# Redesigning an antibody Fv against a Bacillus ABC transporter permease

The surface this antibody covered was mostly helical, with aromatic and aliphatic side chains lying beside polar and charged ones. It belonged to a Bacillus ABC transporter permease, of which the sequence here may be just one domain.

Target: MGIGVGAKQGKEMTAYEYSRDQRNYFRSLIADWQRQNALKTTSESVKQTNLDRIKMLEYMISLQKQQ

Starting Fv: VH: EVQLVESGGGLVQPGGSLRLSCAASGFTFSDSRMNWVRQAPGKGLEWVGEIMTKTTSYTTHYAESVKGRFTISRDDSKNSLYLQMNSLKTEDTAVYYCARRPLYYYDEDDDSYYSEPWGQGTTVTVSS VL: DIVMTQTPLSLSVTPGQPASISCKSSQSNSLLSLLILPNWVLQKPGQSPQRLIYETSNRESGVPDRFSGSGSGTDFTLKISRVEAEDVGVYYCMQSFYKWTFGQGTKLEIK

Predicted complex (target, then binder):
């Protein structure tokens, strides 16, 4: 999973570990963007921007080490 | 139109308590994260904290300067946001604003576009 | 915490001349920097804050086109192409991505 245009970053991206609290905060932002995209008044341009942001943040969440 | 009206400010002694309210209208309050921001006399803006929505269990976050002393709550049925301030210090003297976190901007050219206004603020003075 | 640092902290500008305010974000992660797109907020004397620019470069409805925002990564700029008397006040950059933080403010005055 990544951002809309295969946006895996270099070495600095692979060095990140996020706490559970940080990951949950990021998931709450994704929920906000999904809710905005469900509004009738949200333009296609804004919907696409939010989808790109969601993919980027989901990629960042996936970078954490598993135990 | 989006409107936010703060109330409940006043003069209190150090160590005292005060509860601020924010009445919201013109948007779906229950879908919005809400924030408190304050401004000490002659100083800049300082974030106080946020409260999320029901879907994120009304989780709250606070600035370190107020953590443990201030509590943010909301009543979605009354479109109201609250700030309970305990153990007040003279440093808490400020104008307190409520503000919503924007979901994201509408770029439609229809008349339903909304600004992100702040309220007029309510003044808290903590003084002996 | 994401620190927003503004320069200068004060500006005195002759009417009709340009003004420029810089804002730097402390967030060094290259991916998060793409998501942290600051807003610019103006507080006119005796008034509540009002948002002028959202997400780096988007003007709020009713904001004159002499205001423009730009930047990327950690470096952002607000420009006023021709300062007018009504532009007096304090300008804050701020981010609302992760627990709001504000720059120190830049006080703009007319010479």
């Amino acid at each position: 999973m990544g951002i809309g245009v295969g946006a895996k970053q270099g070495k600095e991206m692979t060095a990140y570990e996020y706490s559970r609290d940080q990951r949950n905060y990021f998931r709450s932002l994704i929920a906000d963007w999904q809710r905005q995209n469900a509004l009738k008044t949200t333009s296609e341009s804004v919907k696409q921007t939010n989808l790109d942001r969601i993919k980027m943040l989901e990629y960042m969440i996936s970078l954490q080490k598993q135990q | 139109e989006v409107q936010l009206v703060e109330s409940g400010g006043g003069l209190v002694q150090p160590g005292g308590s005060l509860r601020l309210s924010c009445a919201a209208s013109g948007f779906t309050f229950s879908d919005s994260r809400m924030n408190w921001v304050r401004q000490a006399p002659g100083k800049g803006l300082e974030w106080v904290g946020e409260i999320m929505t029901k879907t994120t269990s009304y989780t709250t976050h606070y600035a370190e300067s107020v953590k443990g002393r201030f509590t943010i709550s909301r009543d979605d049925s009354k479109n109201s946001l609250y700030l309970q301030m305990n153990s007040l210090k003279t440093e808490d003297t400020a104008v307190y604003y409520c503000a919503r976190r924007p979901l994201y901007y509408y770029d439609e050219d229809d008349d339903s576009y909304y600004s992100e206004p702040w309220g007029q603020g309510t003044t808290v003075t903590v003084s002996s | 915490d994401i620190v927003m640092t503004q320069t200068p902290l004060s500006l005195s500008v002759t009417p009709g001349q340009p003004a420029s305010i810089s804002c730097k974000s402390s967030q060094s992660n290259s991916l998060l920097s793409l998501l942290i797109l600051p807003n610019w907020v103006l507080q006119k004397p005796g008034q509540s804050p009002q948002r002028l620019i959202y997400e780096t470069s988007n003007r709020e409805s009713g904001v004159p086109d002499r205001f423009s925002g730009s930047g990327s990564g950690t470096d952002f700029t607000l420009k006023i192409s021709r300062v007018e008397a009504e532009d007096v006040g304090v300008y804050y950059c701020m981010q609302s991505f992760y627990k709001w933080t504000f720059g120190q403010g830049t006080k703009l005055e007319i010479k």

Every structure and every shift in binding below was computed, not measured. Numbering is sequential along each chain and follows no antibody scheme.

At the start, the heavy chain met target Y25, S28, D32 and R35, with its CDR-H3 reaching W33, Q36, S43 and V46. The light chain also touched target Y25, covered the hydrophobic patch around F26, L29, M56 and M60, and formed a salt bridge with R53. Each design was compared with the incumbent, meaning the best design so far.

## Design 1: light-chain L31D and L32T

Should the binder carry light-chain L31D and L32T, the prediction went, its affinity would fall. In CDR-L1, L31 had rested against target M56, Y59 and M60, and L32 against target F26 and M60.

The variant could not be placed reliably, so its contacts were unknown. A charge and a small polar side chain were plausibly poor partners for such a greasy surface. The starting Fv remained the incumbent.

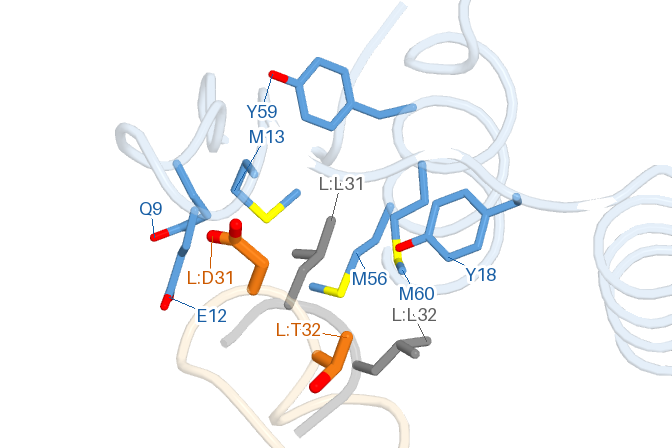
Light-chain L31D and L32T laid onto the earlier pose near target Y18, M56, Y59 and M60, with old side chains gray, new ones orange and target residues blue. These views use one predicted model apiece and draw its polar contacts as dashes; some don't hold up in repeat predictions, and the text doesn't count them.

## Design 2: heavy-chain Y104G and light-chain F97W

Heavy-chain Y104G with light-chain F97W probably impaired binding, going by the prediction. The tyrosine had contacted target W33 and Q36, and the phenylalanine target F26 and L29.

No trustworthy complex emerged. Glycine may have cost packing and loosened CDR-H3, or tryptophan may have been too bulky for its site. Neither change was kept.

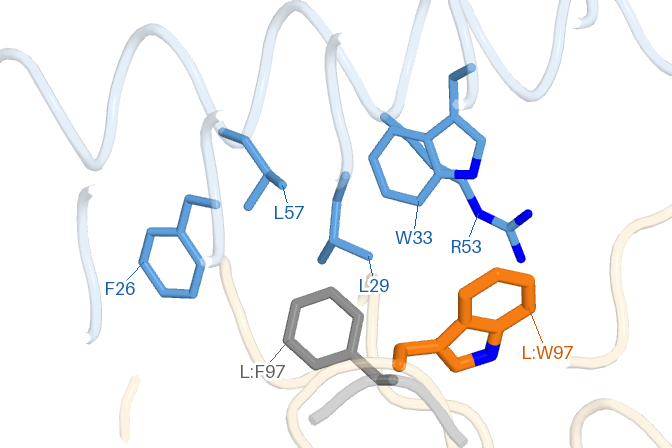
Light-chain F97W among target F26, L29, W33, R53 and L57.

## Design 3: heavy-chain Y104F and Y105I

The heavy-chain Y104F and Y105I variant showed better predicted binding. Without its hydroxyl, the ring at 104 moved from target W33 and Q36 to R53. Position 105 gave up a backbone hydrogen bond to target Q36 and only grazed Q36 and V46.

These contacts did not readily explain the gain. Both changes went into the new incumbent.

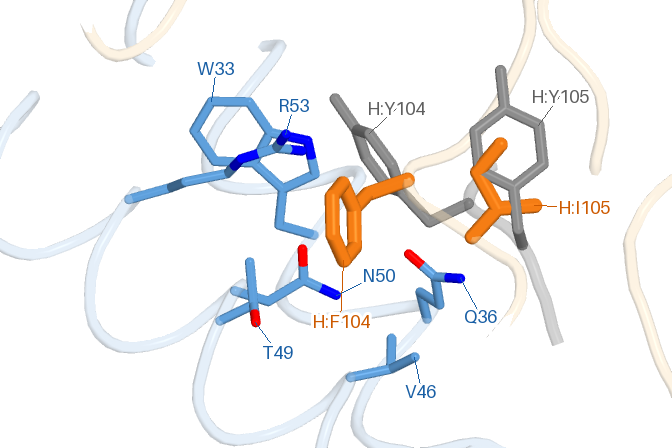
Heavy-chain Y104F and Y105I near target W33, Q36, V46 and R53.

## Design 4: heavy-chain M52Q and P102A

Basically, heavy-chain M52Q and P102A pushed predicted binding upward. In CDR-H2, methionine had leaned on target Y25 and S28, whereas glutamine hydrogen-bonded to S28, a natural pairing of amide and hydroxyl.

Neither proline nor alanine at 102 made lasting contact, so any contribution there was presumably through loop shape. Heavy-chain I105 also gained contact with target N50, and light-chain Y98 with target F26. Both changes were carried forward.

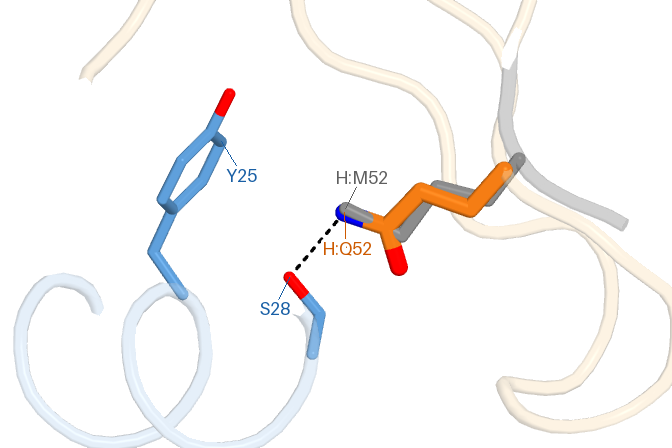
Heavy-chain M52Q beside target Y25 and S28.

## Design 5: heavy-chain I105E and light-chain E55D

Within the binding region, heavy-chain I105E and light-chain E55D had a roughly neutral influence on computed binding. By now the isoleucine lay along target V46, T49, N50 and R53, with a backbone hydrogen bond to Q36. Glutamate kept the V46 and T49 contacts and formed a salt bridge with R53.

The shorter acid at light-chain 55 still paired with target R53. The added charge pair may simply have offset the lost contacts, and the incumbent stayed.

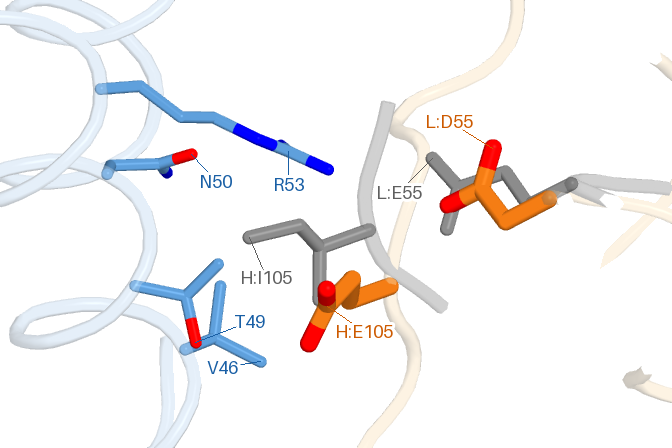
Heavy-chain I105E and light-chain E55D with target V46, T49, N50 and R53.

## Design 6: heavy-chain T56Y and D107T

Under heavy-chain T56Y and D107T, predicted affinity moved sharply downward. At 56, threonine had touched only target S28, while tyrosine also reached A31 and hydrogen-bonded to D32 and the S28 backbone. At 107, threonine lost the aspartate's hold on target V46 and the S43 backbone.

Hydrogen bonds from heavy-chain D31 to target R35 and heavy-chain E50 to target Y25 also disappeared. The losses apparently outweighed anything the new ring offered, and both changes were dropped.

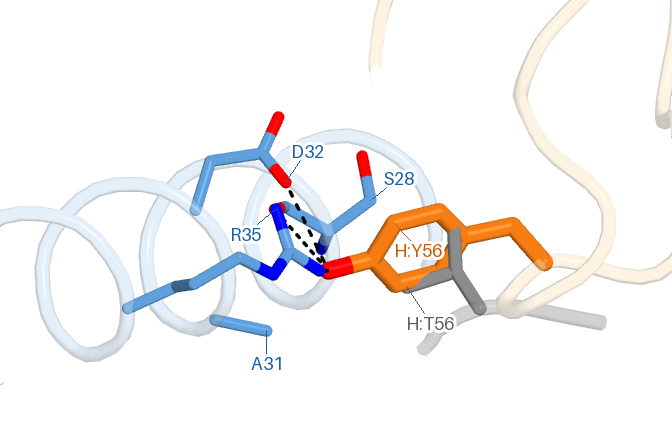
Heavy-chain T56Y near target S28, A31, D32 and R35.

## Design 7: heavy-chain R33K and light-chain Y98F

With heavy-chain R33K and light-chain Y98F in the binder, affinity was expected to fall. The CDR-H1 arginine had formed a salt bridge with target D32 and hydrogen-bonded to Y25 and to both the side chain and backbone of S28. Lysine kept only the salt bridge and the S28 side-chain bond, perhaps because an amine cannot span as many partners as a guanidinium group.

The ring at light-chain 98 stayed on target Y25 but traded M1 and F26 for Q22. The incumbent held.

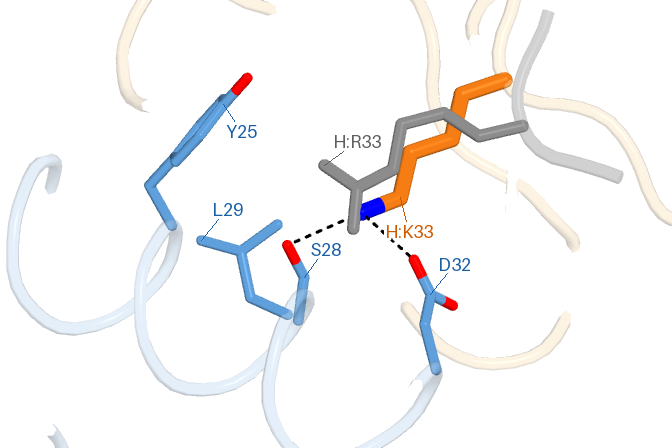
Heavy-chain R33K with target Y25, S28, L29 and D32.

## Design 8: heavy-chain R33K and I105V

Heavy-chain R33K with I105V was predicted to impair binding. Lysine again lost the bonds to target Y25 and the S28 backbone. Valine preserved most of the isoleucine's contacts but did not reach target N50.

A repeat loss with a different partner cast suspicion on R33K, though it was never tested alone. Neither change was kept.

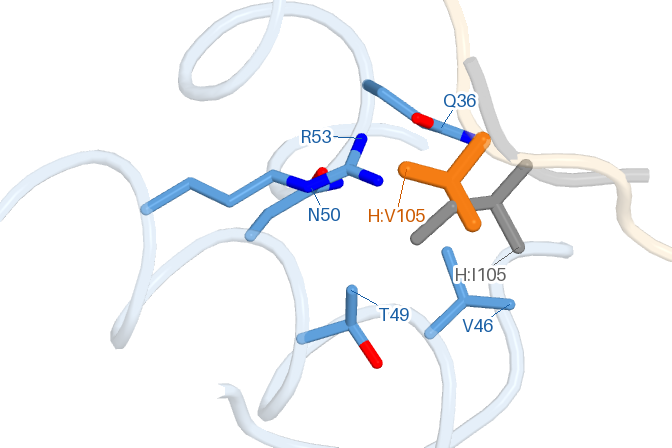
Heavy-chain I105V alongside target Q36, V46, T49, N50 and R53.

## Design 9: heavy-chain L103N and D110S

The heavy-chain L103N and D110S variant showed essentially unchanged modelled binding. Position 103 exchanged packing against target Q36 for a hydrogen bond to D32. Serine at 110 bonded to target T41, which the aspartate had merely brushed.

Meanwhile, light-chain K99 lost its backbone bond to target Y25. New hydrogen bonds must also pay for displacing water, which may help explain the tie. The incumbent was retained.

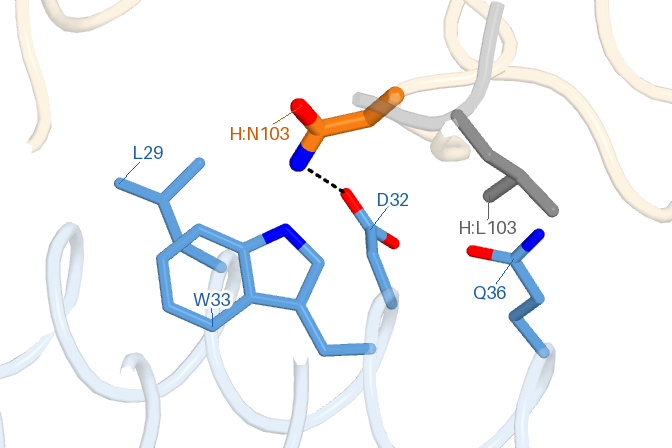
Heavy-chain L103N near target L29, D32, W33 and Q36.

## Design 10: heavy-chain F104D and light-chain Y98F

In short, heavy-chain F104D and light-chain Y98F pushed computed binding downward. In the incumbent, the ring at 104 sat against target W33, whereas aspartate found no steady partner. Light-chain F98 kept target Y25 and F26 and swapped M1 for Q22.

Lost aromatic packing was a plausible cause, in line with the glycine in design 2. However, Y98F had also appeared in an earlier loss, so blame could not be assigned. Both changes were discarded.

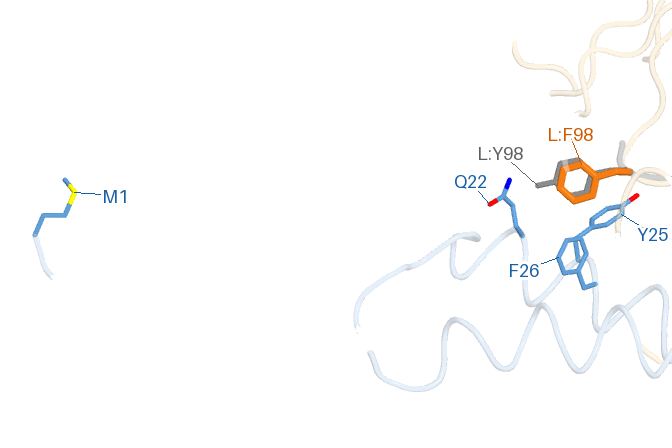
Light-chain Y98F with target M1, Q22, Y25 and F26.

## Design 11: heavy-chain T53S and light-chain L31V

Heavy-chain T53S and light-chain L31V in the binding loops had little net influence on predicted binding. The threonine had hydrogen-bonded to target R35, while serine only skimmed D32 and R35. Valine kept the leucine's contacts with target Y59 and M60 and added M56.

Gains and losses may have cancelled, and the incumbent stayed.

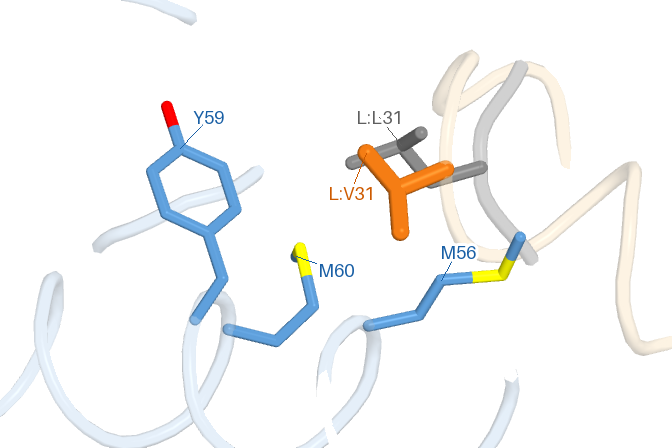
Light-chain L31V beside target M56, Y59 and M60.

## Design 12: heavy-chain R101W and light-chain L31Q

Under heavy-chain R101W and light-chain L31Q, modelled affinity moved upward. The CDR-H3 arginine had hardly reached target Y25 and L29, whereas tryptophan settled against L29 and D32. At light-chain 31, contact shifted from target Y59 and M60 to M56 and M60.

The broad indole may have filled underused space, and glutamine's methylenes can still lie against methionine. The credit belonged to the pair, which entered the new incumbent together.

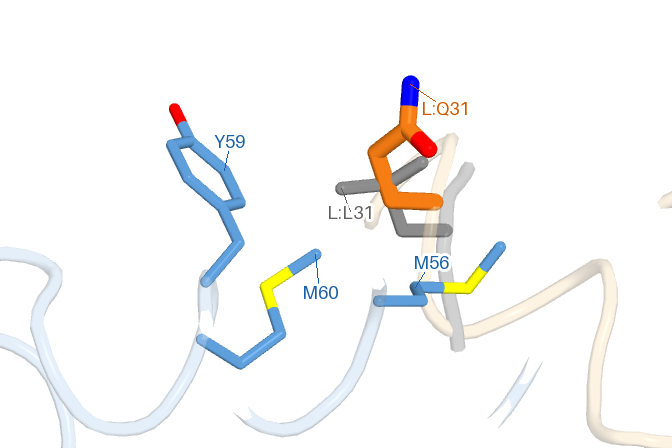
Light-chain L31Q beside target M56, Y59 and M60.

## Design 13: heavy-chain R33Y and light-chain N29W

A binder carrying heavy-chain R33Y and light-chain N29W was predicted to lose affinity. Tyrosine touched target L29 and hydrogen-bonded to D32, but the arginine's salt bridge and its bonds to Y25 and S28 were gone.

Tryptophan lay against target Q22 and F26, where asparagine had only glanced off Y18 and M60. That extra packing apparently could not replace the polar network, and the incumbent held.

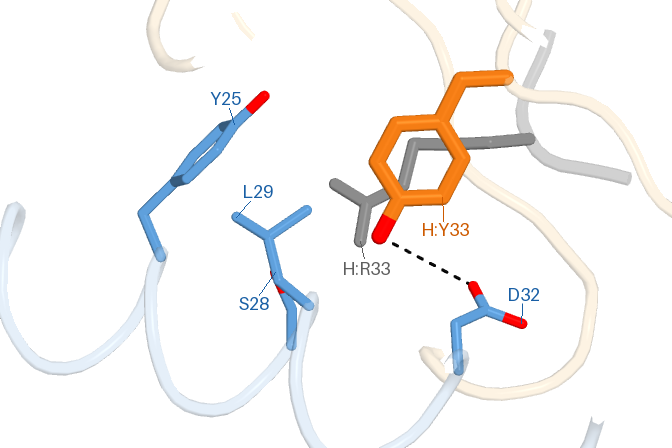
Heavy-chain R33Y with target Y25, S28, L29 and D32.

## Design 14: heavy-chain R33Q and light-chain L32M

Heavy-chain R33Q with light-chain L32M probably impaired binding severely, according to the prediction. The arginine had tied together target Y25, S28 and D32, and the leucine had nestled among target Y18, F26 and M60.

The variant had no dependable pose to inspect. Removing the charge while putting a more flexible side chain into the hydrophobic patch may have weakened both sites. Neither change was kept.

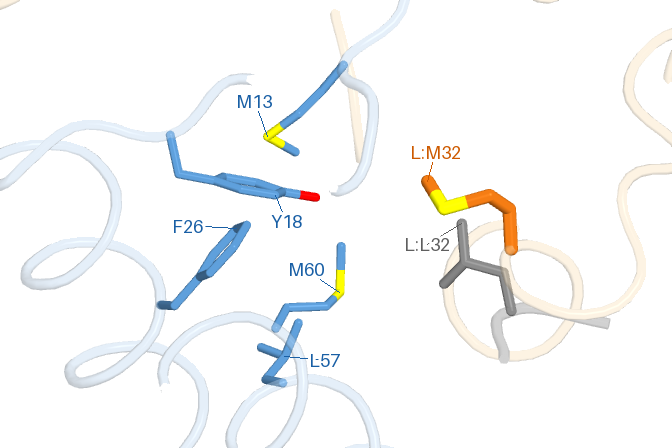
Light-chain L32M among target M13, Y18, F26, L57 and M60.

## Design 15: heavy-chain R33F and light-chain Q31L

The heavy-chain R33F and light-chain Q31L variant showed far poorer predicted binding, and its placement was too uncertain to read contacts from. Phenylalanine could supply neither the arginine's charge nor its hydrogen bonds.

The glutamine had touched target M56 and M60, but leucine had occupied that position in earlier incumbents, making R33F the likelier cause. The incumbent stayed.

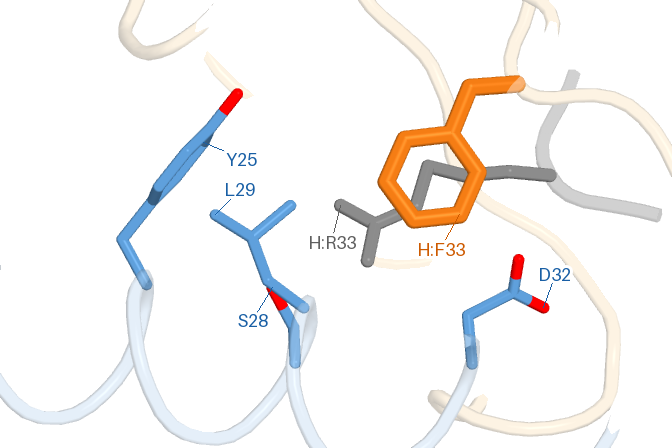
Heavy-chain R33F with target Y25, S28, L29 and D32.

## The best design and what the target wants

Design 12 was the overall best, with far better predicted binding than the start. It carried heavy-chain M52Q, R101W, P102A, Y104F and Y105I, plus light-chain L31Q.

Final Fv: VH: EVQLVESGGGLVQPGGSLRLSCAASGFTFSDSRMNWVRQAPGKGLEWVGEIQTKTTSYTTHYAESVKGRFTISRDDSKNSLYLQMNSLKTEDTAVYYCARWALFIYDEDDDSYYSEPWGQGTTVTVSS VL: DIVMTQTPLSLSVTPGQPASISCKSSQSNSQLSLLILPNWVLQKPGQSPQRLIYETSNRESGVPDRFSGSGSGTDFTLKISRVEAEDVGVYYCMQSFYKWTFGQGTKLEIK

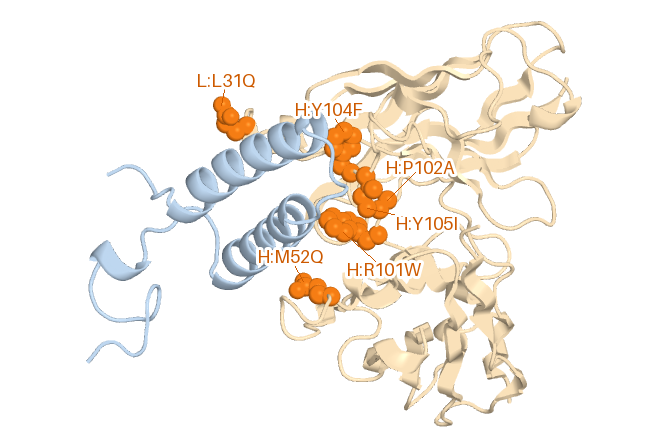
The whole final complex, with the target pale blue, the binder pale orange and side chains that differ from the start as orange spheres.

Since changes always came in pairs, preferences at single positions were inferences. Around target Y25, S28 and D32, the predictions favored a polar network: arginine at heavy-chain 33, supported by heavy-chain E50 and Q52, with tryptophan at heavy-chain 101 covering target L29 and D32.

Over target F26, L29, M56, L57 and M60, they favored keeping the hydrophobic light-chain L32, L34, L35 and F97, along with light-chain Y98 on target Y25 and an acid at light-chain 55 facing target R53. Light-chain 31 accommodated leucine, valine or glutamine. Heavy-chain F104 and I105 were favored as a pair, although neither made steady contact in the final model.

The predictions argued most consistently against replacing heavy-chain R33, since every design that did so lost ground, even with lysine. They also disfavored designs that removed the ring at heavy-chain 104, put aspartate and threonine at light-chain 31 and 32, or combined heavy-chain T56Y with D107T.